The target is the EIIB component of a phosphotransferase system from Actinomycetes: MSAKAESLIAAIGGRSNIGNVEACITRLRIEVSDPTKVDEEALREAGAFGVVLQGPVVQVVVGPEADALSAAMSKLLA

The starting binder is a nanobody of 119 residues: QVQLVESGGGLVQAGGSLRLSCAASGSISSDNLMGWYRQAPGKQRELVAAIISGGNTFYADSVKGRFTISRDNAKNTVYLQMNSLKPGDTAVYYCNLEIFTGYRDYAYWGQGTQVTVSS

The two are predicted to dock like this:
């Protein structure tokens, strides 16, 4: 869980690029400072099934463990 | 507001096929994720398949190669083609729609359709 959460954080451009992480069912909604730092290939390697960029928000489809991943990421970002 | 109308469930013998449909009422102009979940008695609800508005798909390992999810964006309808059905596929299948606008998210669920696979 935490290794996957670390990989997701790195793929999004690291702790300094992330403002907020929320989960909705199978998807992570992540606010980012610089969308150009989001590495979609790295997200797929970390387990993402799909990525949608919406300006300062990135939506990452991770599957049924989204709540657990969001909690793990939030702990790492604290 | 959006309502989901599911159809296509029923009783089928092992090895058979069913096609589930889920039509979303109302207008959907934003990025969205549609999917099918299932819940057997005494078990937790599990994701079966999902499809993003851009076309990317996801399948649970237990259904890969047997189930195919597709969507018709003009009709806001998602389909699940279920082939080579097994008794273990017996469950209530739920349609799910998530709409994400970047600043606000909405989630909708269908009421469920029973799929029963007899041996």
């Amino acid at each position: 869980m935490s290794a996957k959460a670390e990989s997701l954080i790195a793929a999004i451009g690291g702790r300094s690029n992330i403002g907020n992480v929320e989960a909705c069912i199978t998807r992570l909604r992540i606010e980012v400072s610089d969308p150009t730092k989001v590495d979609e290939e790295a997200l797929r390697e970390a387990g993402a099934f799909g990525v949608v960029l919406q300006g300062p928000v990135v939506q990452v489809v991770v599957g049924p463990e989204a709540d657990a991943l969001s909690a793990a990421m939030s702990k790492l970002l604290a | 507001q959006v309502q989901l109308v599911e159809s296509g469930g029923g009783l089928v013998q092992a090895g058979g096929s069913l096609r589930l449909s889920c039509a979303a009422s109302g207008s959907i102009s934003s990025d969205n994720l549609m999917g099918w979940y299932r819940q057997a008695p005494g078990k937790q609800r599990e994701l079966v398949a999902a499809i993003i508005s851009g076309g990317n798909t996801f399948y649970a390992d237990s259904v890969k190669g047997r189930f195919t999810i597709s969507r018709d964006n003009a009709k806001n309808t998602v389909y699940l083609q279920m082939n080579s059905l097994k008794p273990g596929d017996t469950a209530v299948y739920y349609c799910n729609l998530e709409i994400f606008t970047g600043y606000r998210d909405y989630a909708y669920w269908g009421q469920g359709t029973q799929v029963t696979v007899s041996s």

The site is mostly beta strand, with the target's Arg27, Arg29, Gln54 and Gln59 offering polar groups and its Phe49, Val52 and Val61 a nonpolar surface. Ile25, Thr26, Pro56 and Pro64 lie in adjoining target loops. The nanobody, numbered sequentially along its chain, engages through all three CDRs and the framework residues Tyr37 and Trp109. Every structure here, and every gain, loss or unchanged result, is computed rather than measured.

## Aspartate in place of Glu98

In the binder's CDR3, Glu98 rests against target Ile25 and forms a salt bridge with Arg27. Shortening it to aspartate is predicted to be damaging. The variant has no reliable placement on the target; in this setting, the shorter acid may struggle to reach the arginine.

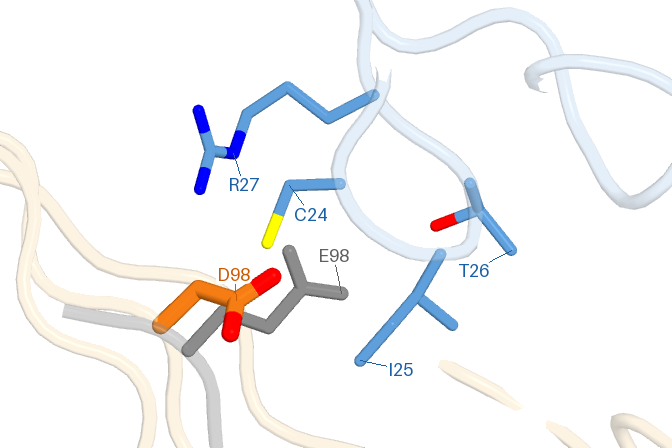
Aspartate in place of Glu98 near Ile25 and Arg27, with the old side chain gray, the new one orange and target residues blue. The close-ups each come from a single predicted structure, whose polar contacts are dashed; the text counts only contacts that most of the models share.

## Glycine in place of Glu98

Glycine removes the side chain that meets target Ile25 and Arg27. Predicted affinity falls steeply, and the binding mode becomes uncertain. Losing the charge while loosening the backbone probably costs more than shortening alone.

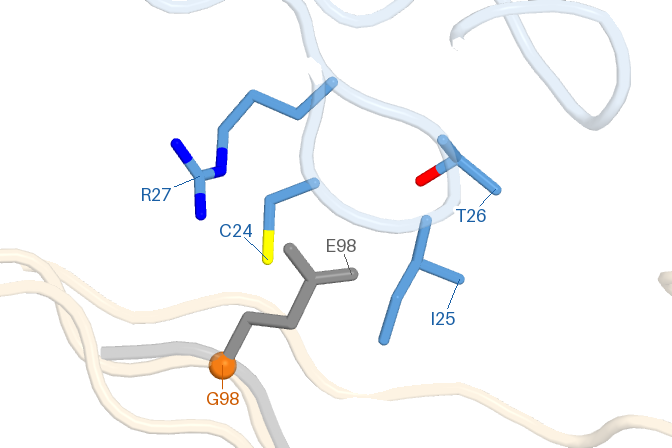
Glycine in place of Glu98, overlaid on the earlier pose, near Ile25 and Arg27.

## Glutamate in place of Asp105

Asp105, another CDR3 acid, also pairs with target Arg27. Lengthened to glutamate, it gives a variant predicted to bind worse. No dependable pose emerges, but since the charge is retained, the position of the carboxylate seems to matter.

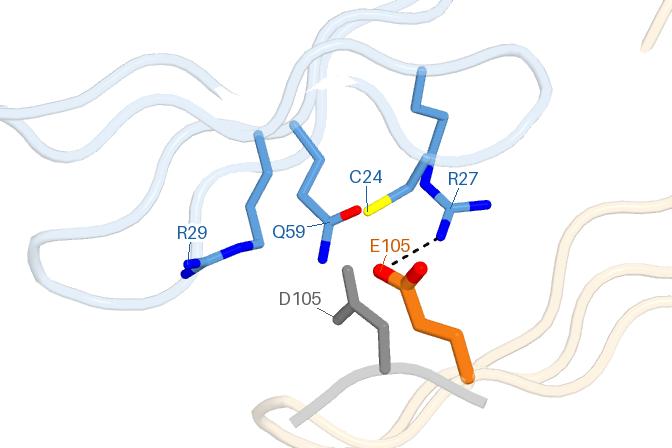
Glutamate in place of Asp105, near Arg27 and Arg29.

## Glutamate in place of Gly102

Gly102 in CDR3 makes backbone hydrogen bonds to target Arg29 and Gln54. Glutamate here is predicted to be advantageous and enters the working design. Those bonds persist, and the new side chain lies against target Pro56. Arg29 also gains a backbone hydrogen bond from binder Thr101 and a salt bridge from Asp105. Glu102 makes no salt bridge itself, so it may help by adding contact surface and steadying the loop.

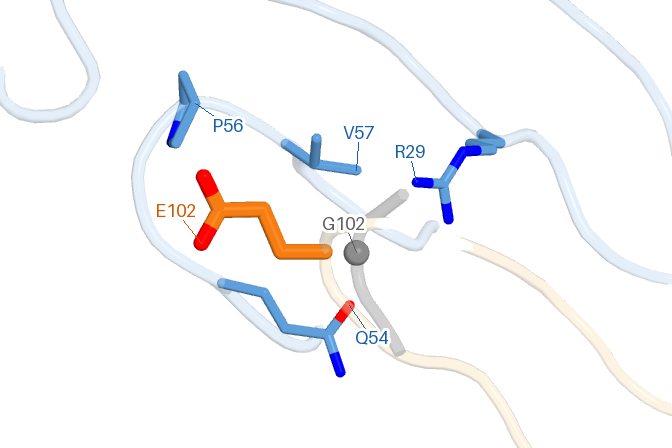
Glutamate in place of Gly102, with Arg29, Gln54 and Pro56.

## Alanine in place of Asp105

Binder Asp105 now bridges both target arginines, Arg27 and Arg29. With alanine, predicted affinity drops sharply. The model cannot settle on a pose, plausibly because a methyl group offers neither arginine a countercharge.

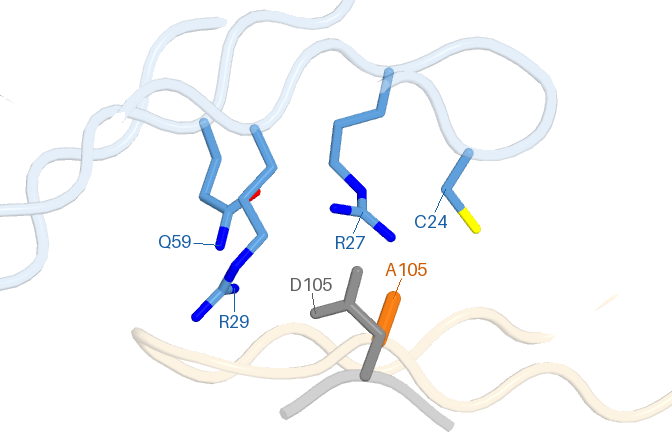
Alanine in place of Asp105, overlaid on the earlier pose, near Arg27 and Arg29.

## Asparagine in place of Phe58

Phe58 in CDR2 leans on target Phe49 and Pro64 in the working design. The asparagine variant is predicted to bind worse, and its placement is doubtful. A small polar amide is probably a poor partner for two nonpolar rings.

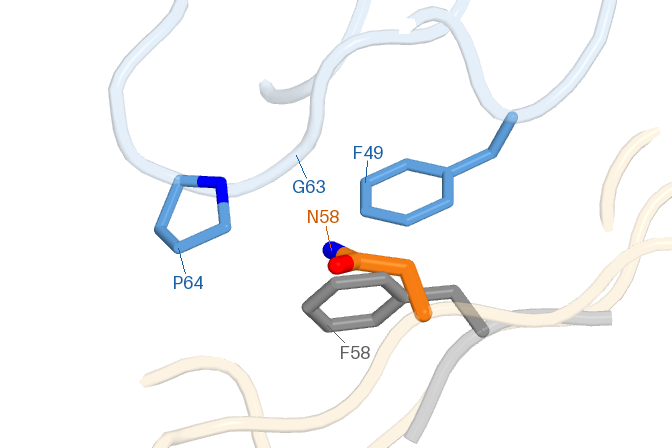
Asparagine in place of Phe58, near Phe49 and Pro64.

## Threonine in place of Phe100

The ring of CDR3 Phe100 contacts target Arg27, Val52 and Gln59, while its backbone hydrogen-bonds to Gln54. Threonine is predicted to be severely damaging. No convincing complex results. Threonine could in principle keep the backbone bond, which points to the missing ring as the likely cause.

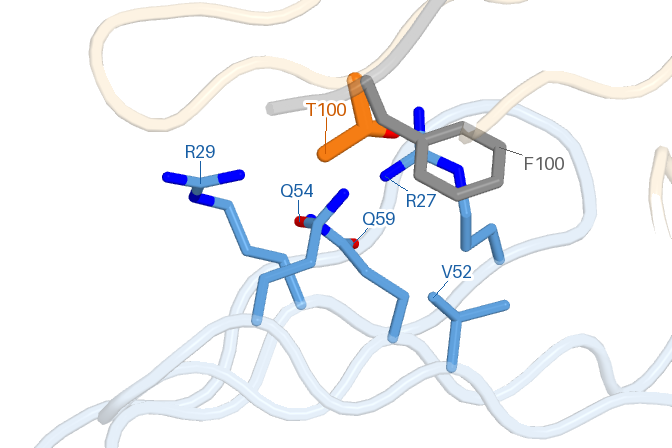
Threonine in place of Phe100, overlaid on the earlier pose, with Arg27, Val52, Gln54 and Gln59.

## Serine in place of Ile52

Ile52 in CDR2 sits against target Gly50 and Val61. Predicted affinity falls a long way with serine, and the pose is unresolved. Glycine leaves the target strand exposed, and a bulky nonpolar side chain presumably covers it better than a small hydroxyl-bearing one.

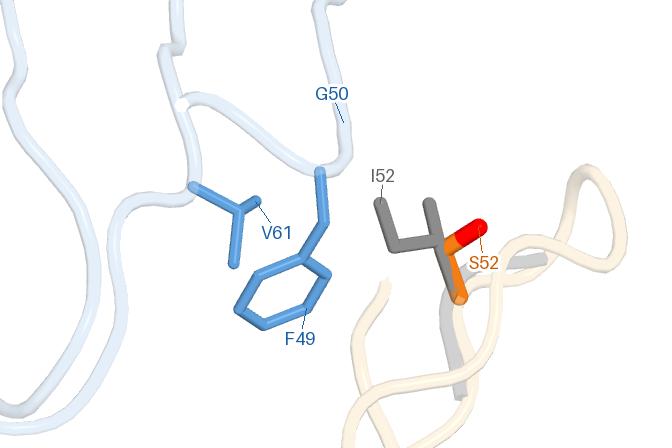
Serine in place of Ile52, overlaid on the earlier pose, near Gly50 and Val61.

## Methionine in place of Leu33

At this stage, Leu33 in CDR1 only grazes target Thr26 and Val61. The methionine variant is predicted to bind far worse and lacks a trustworthy pose. Such light contacts do not explain the loss; leucine's shape may help support the neighbouring binder loops.

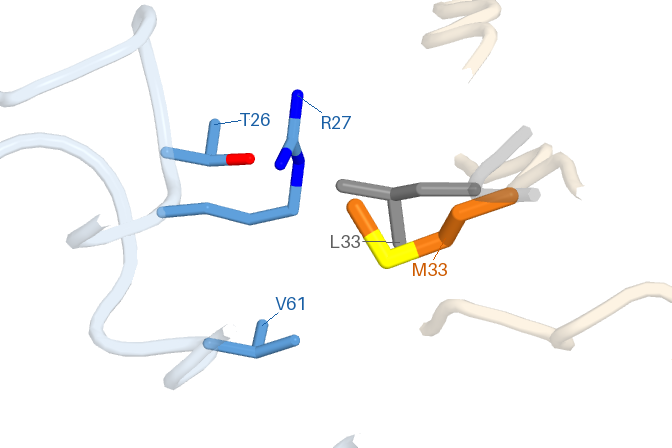
Methionine in place of Leu33, near Thr26 and Val61.

## Leucine in place of Thr101

Thr101 in CDR3 holds target Arg29 through a backbone hydrogen bond. Predicted affinity falls with leucine. The bond disappears and the new residue merely brushes target Gln54, suggesting that the side chain influences how this stretch of backbone sits.

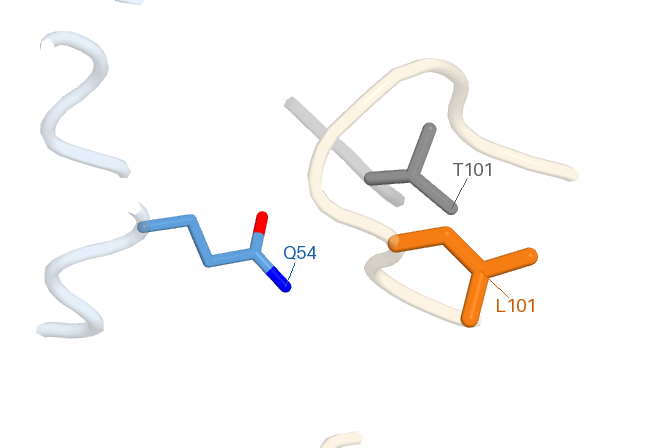
Leucine in place of Thr101, beside Gln54.

## Tryptophan in place of Phe58

This edit enlarges the CDR2 ring that meets target Phe49 and Pro64. The variant is predicted to bind better and becomes the working design, retaining Glu102. Trp58 keeps both partners, binder Leu33 and Ala50 now also contact Phe49, and Thr101 gains a backbone hydrogen bond to target Gln59. The broader indole seems to complete a nonpolar cluster around Phe49, consistent with asparagine's poor showing.

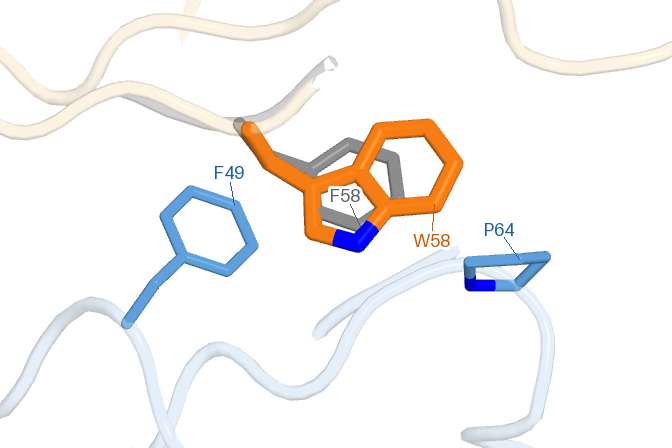
Tryptophan in place of Phe58, with Phe49 and Pro64.

## Isoleucine in place of Glu98

Binder Glu98 still touches target Ile25 and pairs with Arg27. Isoleucine is predicted to be strongly damaging, with no clear binding mode. It might suit Ile25, but nonpolar contact apparently cannot replace the salt bridge.

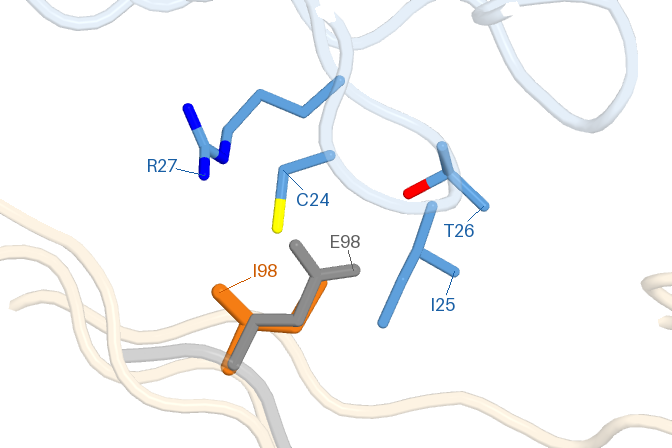
Isoleucine in place of Glu98, near Ile25 and Arg27.

## Glutamate in place of Asp105, with Trp58 and Glu102

The edit returns in the current working design, where Asp105 bridges target Arg27 and Arg29. Predicted affinity again falls. Glu105 keeps the Arg27 bridge and touches target Cys24, but loses Arg29 and approaches the like-charged target Glu22. Binder Thr101 also loses its bond to Arg29, although Glu102 gains contact with target Val57. The extra methylene appears to carry the charge into a less favorable spot.

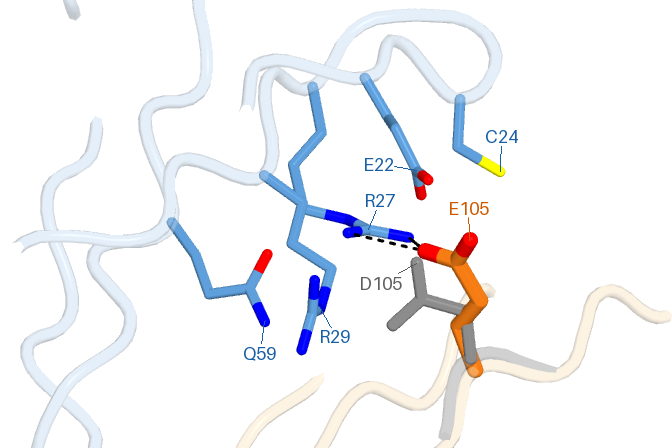
Glutamate in place of Asp105, with Glu22, Cys24, Arg27 and Arg29.

## Valine in place of Glu98

Valine puts a small, branched side chain where Glu98 meets target Ile25 and Arg27. The variant is predicted to bind much worse, and its pose is indeterminate. As with isoleucine, the missing carboxylate is the likeliest reason.

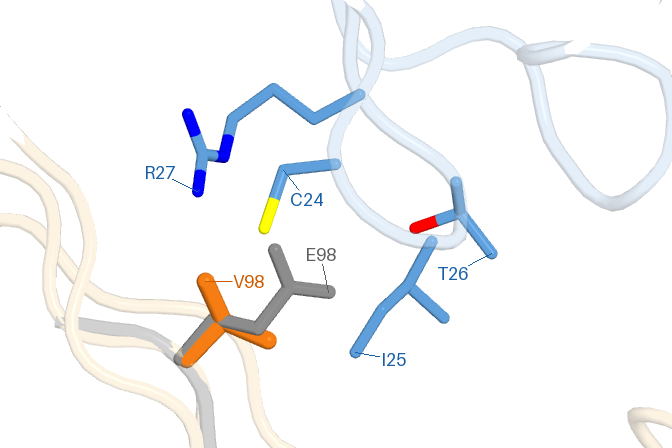
Valine in place of Glu98, overlaid on the earlier pose, near Ile25 and Arg27.

## Isoleucine in place of Thr101

The backbone of binder Thr101 now bonds to both Arg29 and Gln59 of the target. Isoleucine brings a large fall in predicted affinity. Ile101 has no persistent target contact, Glu102 loses both backbone bonds, and binder Asp31 loses its hydrogen bond to target Gln54; added contact between Asp105 and Arg27 does not compensate. Isoleucine shares threonine's branching, so, taken with leucine, it suggests the loop needs threonine's small size or its hydroxyl.

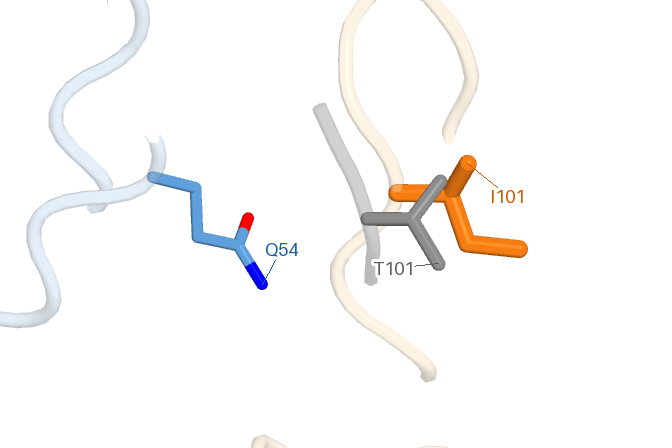
Isoleucine in place of Thr101, near Gln54.

## Phenylalanine in place of Leu33

Leu33 of CDR1 now nestles against target Phe49 and Val61. Phenylalanine is predicted to be highly damaging, and the complex is poorly defined. Since methionine also fares badly, the position seems to require leucine's compact shape as well as its nonpolar character.

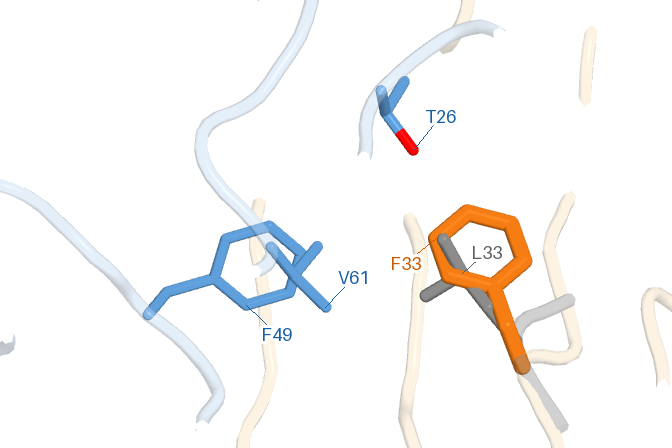
Phenylalanine in place of Leu33, near Phe49 and Val61.

## Aspartate in place of Glu98, with Trp58 and Glu102

Glu98, still contacting target Ile25 and Arg27, is shortened once more. This time predicted affinity rises, and Asp98 joins the working design. It keeps the Arg27 salt bridge while giving up Ile25. The contacts alone do not explain the reversal. Trp58 and Glu102 may together seat the binder so that a shorter, less flexible acid suffices, but no variant separates their roles.

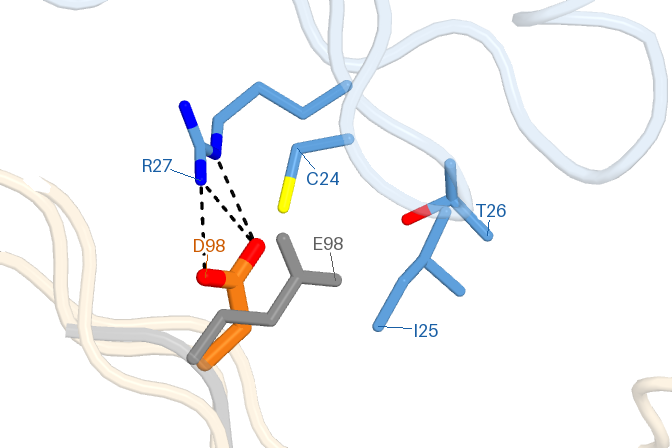
Aspartate in place of Glu98 in the later design, with Ile25 and Arg27.

## Histidine in place of Tyr103

Tyr103 in CDR3 makes only glancing contact with target Arg29. Histidine is predicted to be tolerated, with essentially no change, and the working design keeps tyrosine. His103 touches Arg29 just as lightly, so the position probably contributes little directly.

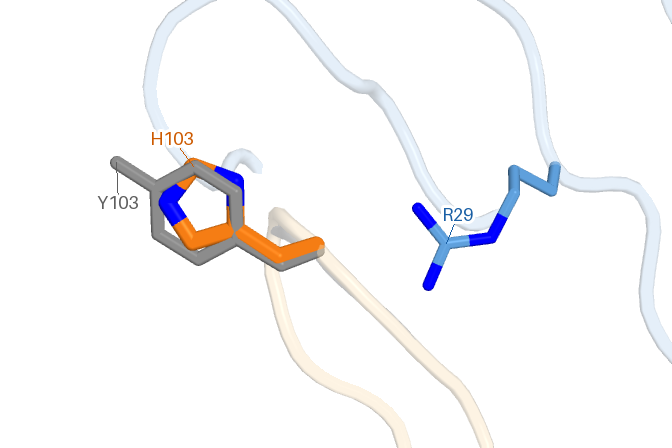
Histidine in place of Tyr103, beside Arg29.

## Glycine in place of Asp98

The salt bridge to target Arg27 is binder Asp98's only interface contact. With glycine, the variant is predicted to bind far worse and has no credible pose. Every uncharged replacement here brings a heavy predicted loss, implicating the charge.

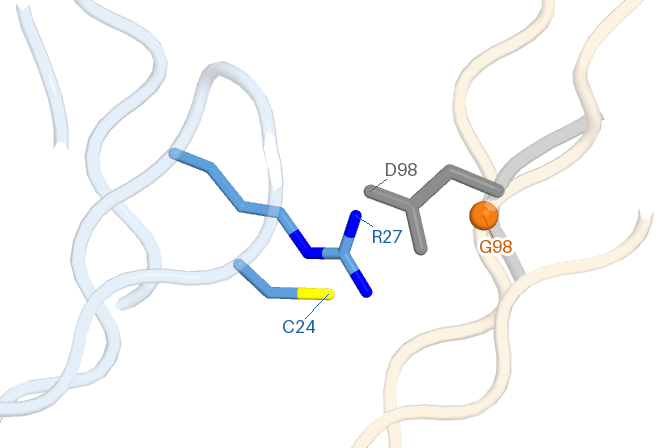
Glycine in place of Asp98, overlooking Cys24 and Arg27.

## What the target favors

The best design carries tryptophan in place of Phe58, aspartate in place of Glu98 and glutamate in place of Gly102: QVQLVESGGGLVQAGGSLRLSCAASGSISSDNLMGWYRQAPGKQRELVAAIISGGNTWYADSVKGRFTISRDNAKNTVYLQMNSLKPGDTAVYYCNLDIFTEYRDYAYWGQGTQVTVSS

It is predicted to bind far better than the starting nanobody, although its modelled interface is only moderately certain.

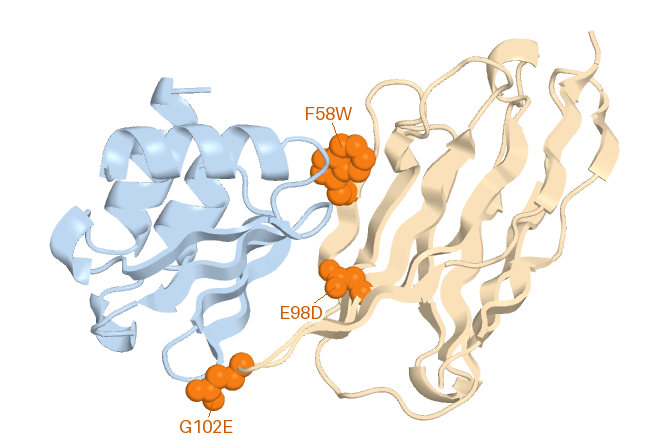
The whole final complex, with the target pale blue, the binder pale orange and the side chains that differ from the start as orange spheres.

The predictions favor precisely placed acids opposite the target's arginines. Binder position 98 needs a carboxylate for Arg27, with aspartate preferred only once Trp58 and Glu102 are present. Position 105 favors aspartate, which reaches both Arg27 and Arg29. Between them, Phe100 supplies a ring against target Arg27, Val52 and Gln59, while the backbone of residues 100 to 102 bonds to Arg29, Gln54 and Gln59. That segment does best with threonine at 101 and glutamate at 102; position 103 accepts either ring tried.

Around target Phe49, Gly50, Val61 and Pro64, the predictions favor well-fitted nonpolar side chains on the binder: a large aromatic at 58, isoleucine at 52 and leucine at 33. They argue against neutralizing 98 or 105, extending 105 toward target Glu22, placing small polar residues at 52, 58 or 100, and introducing larger hydrophobic residues at 33 or 101.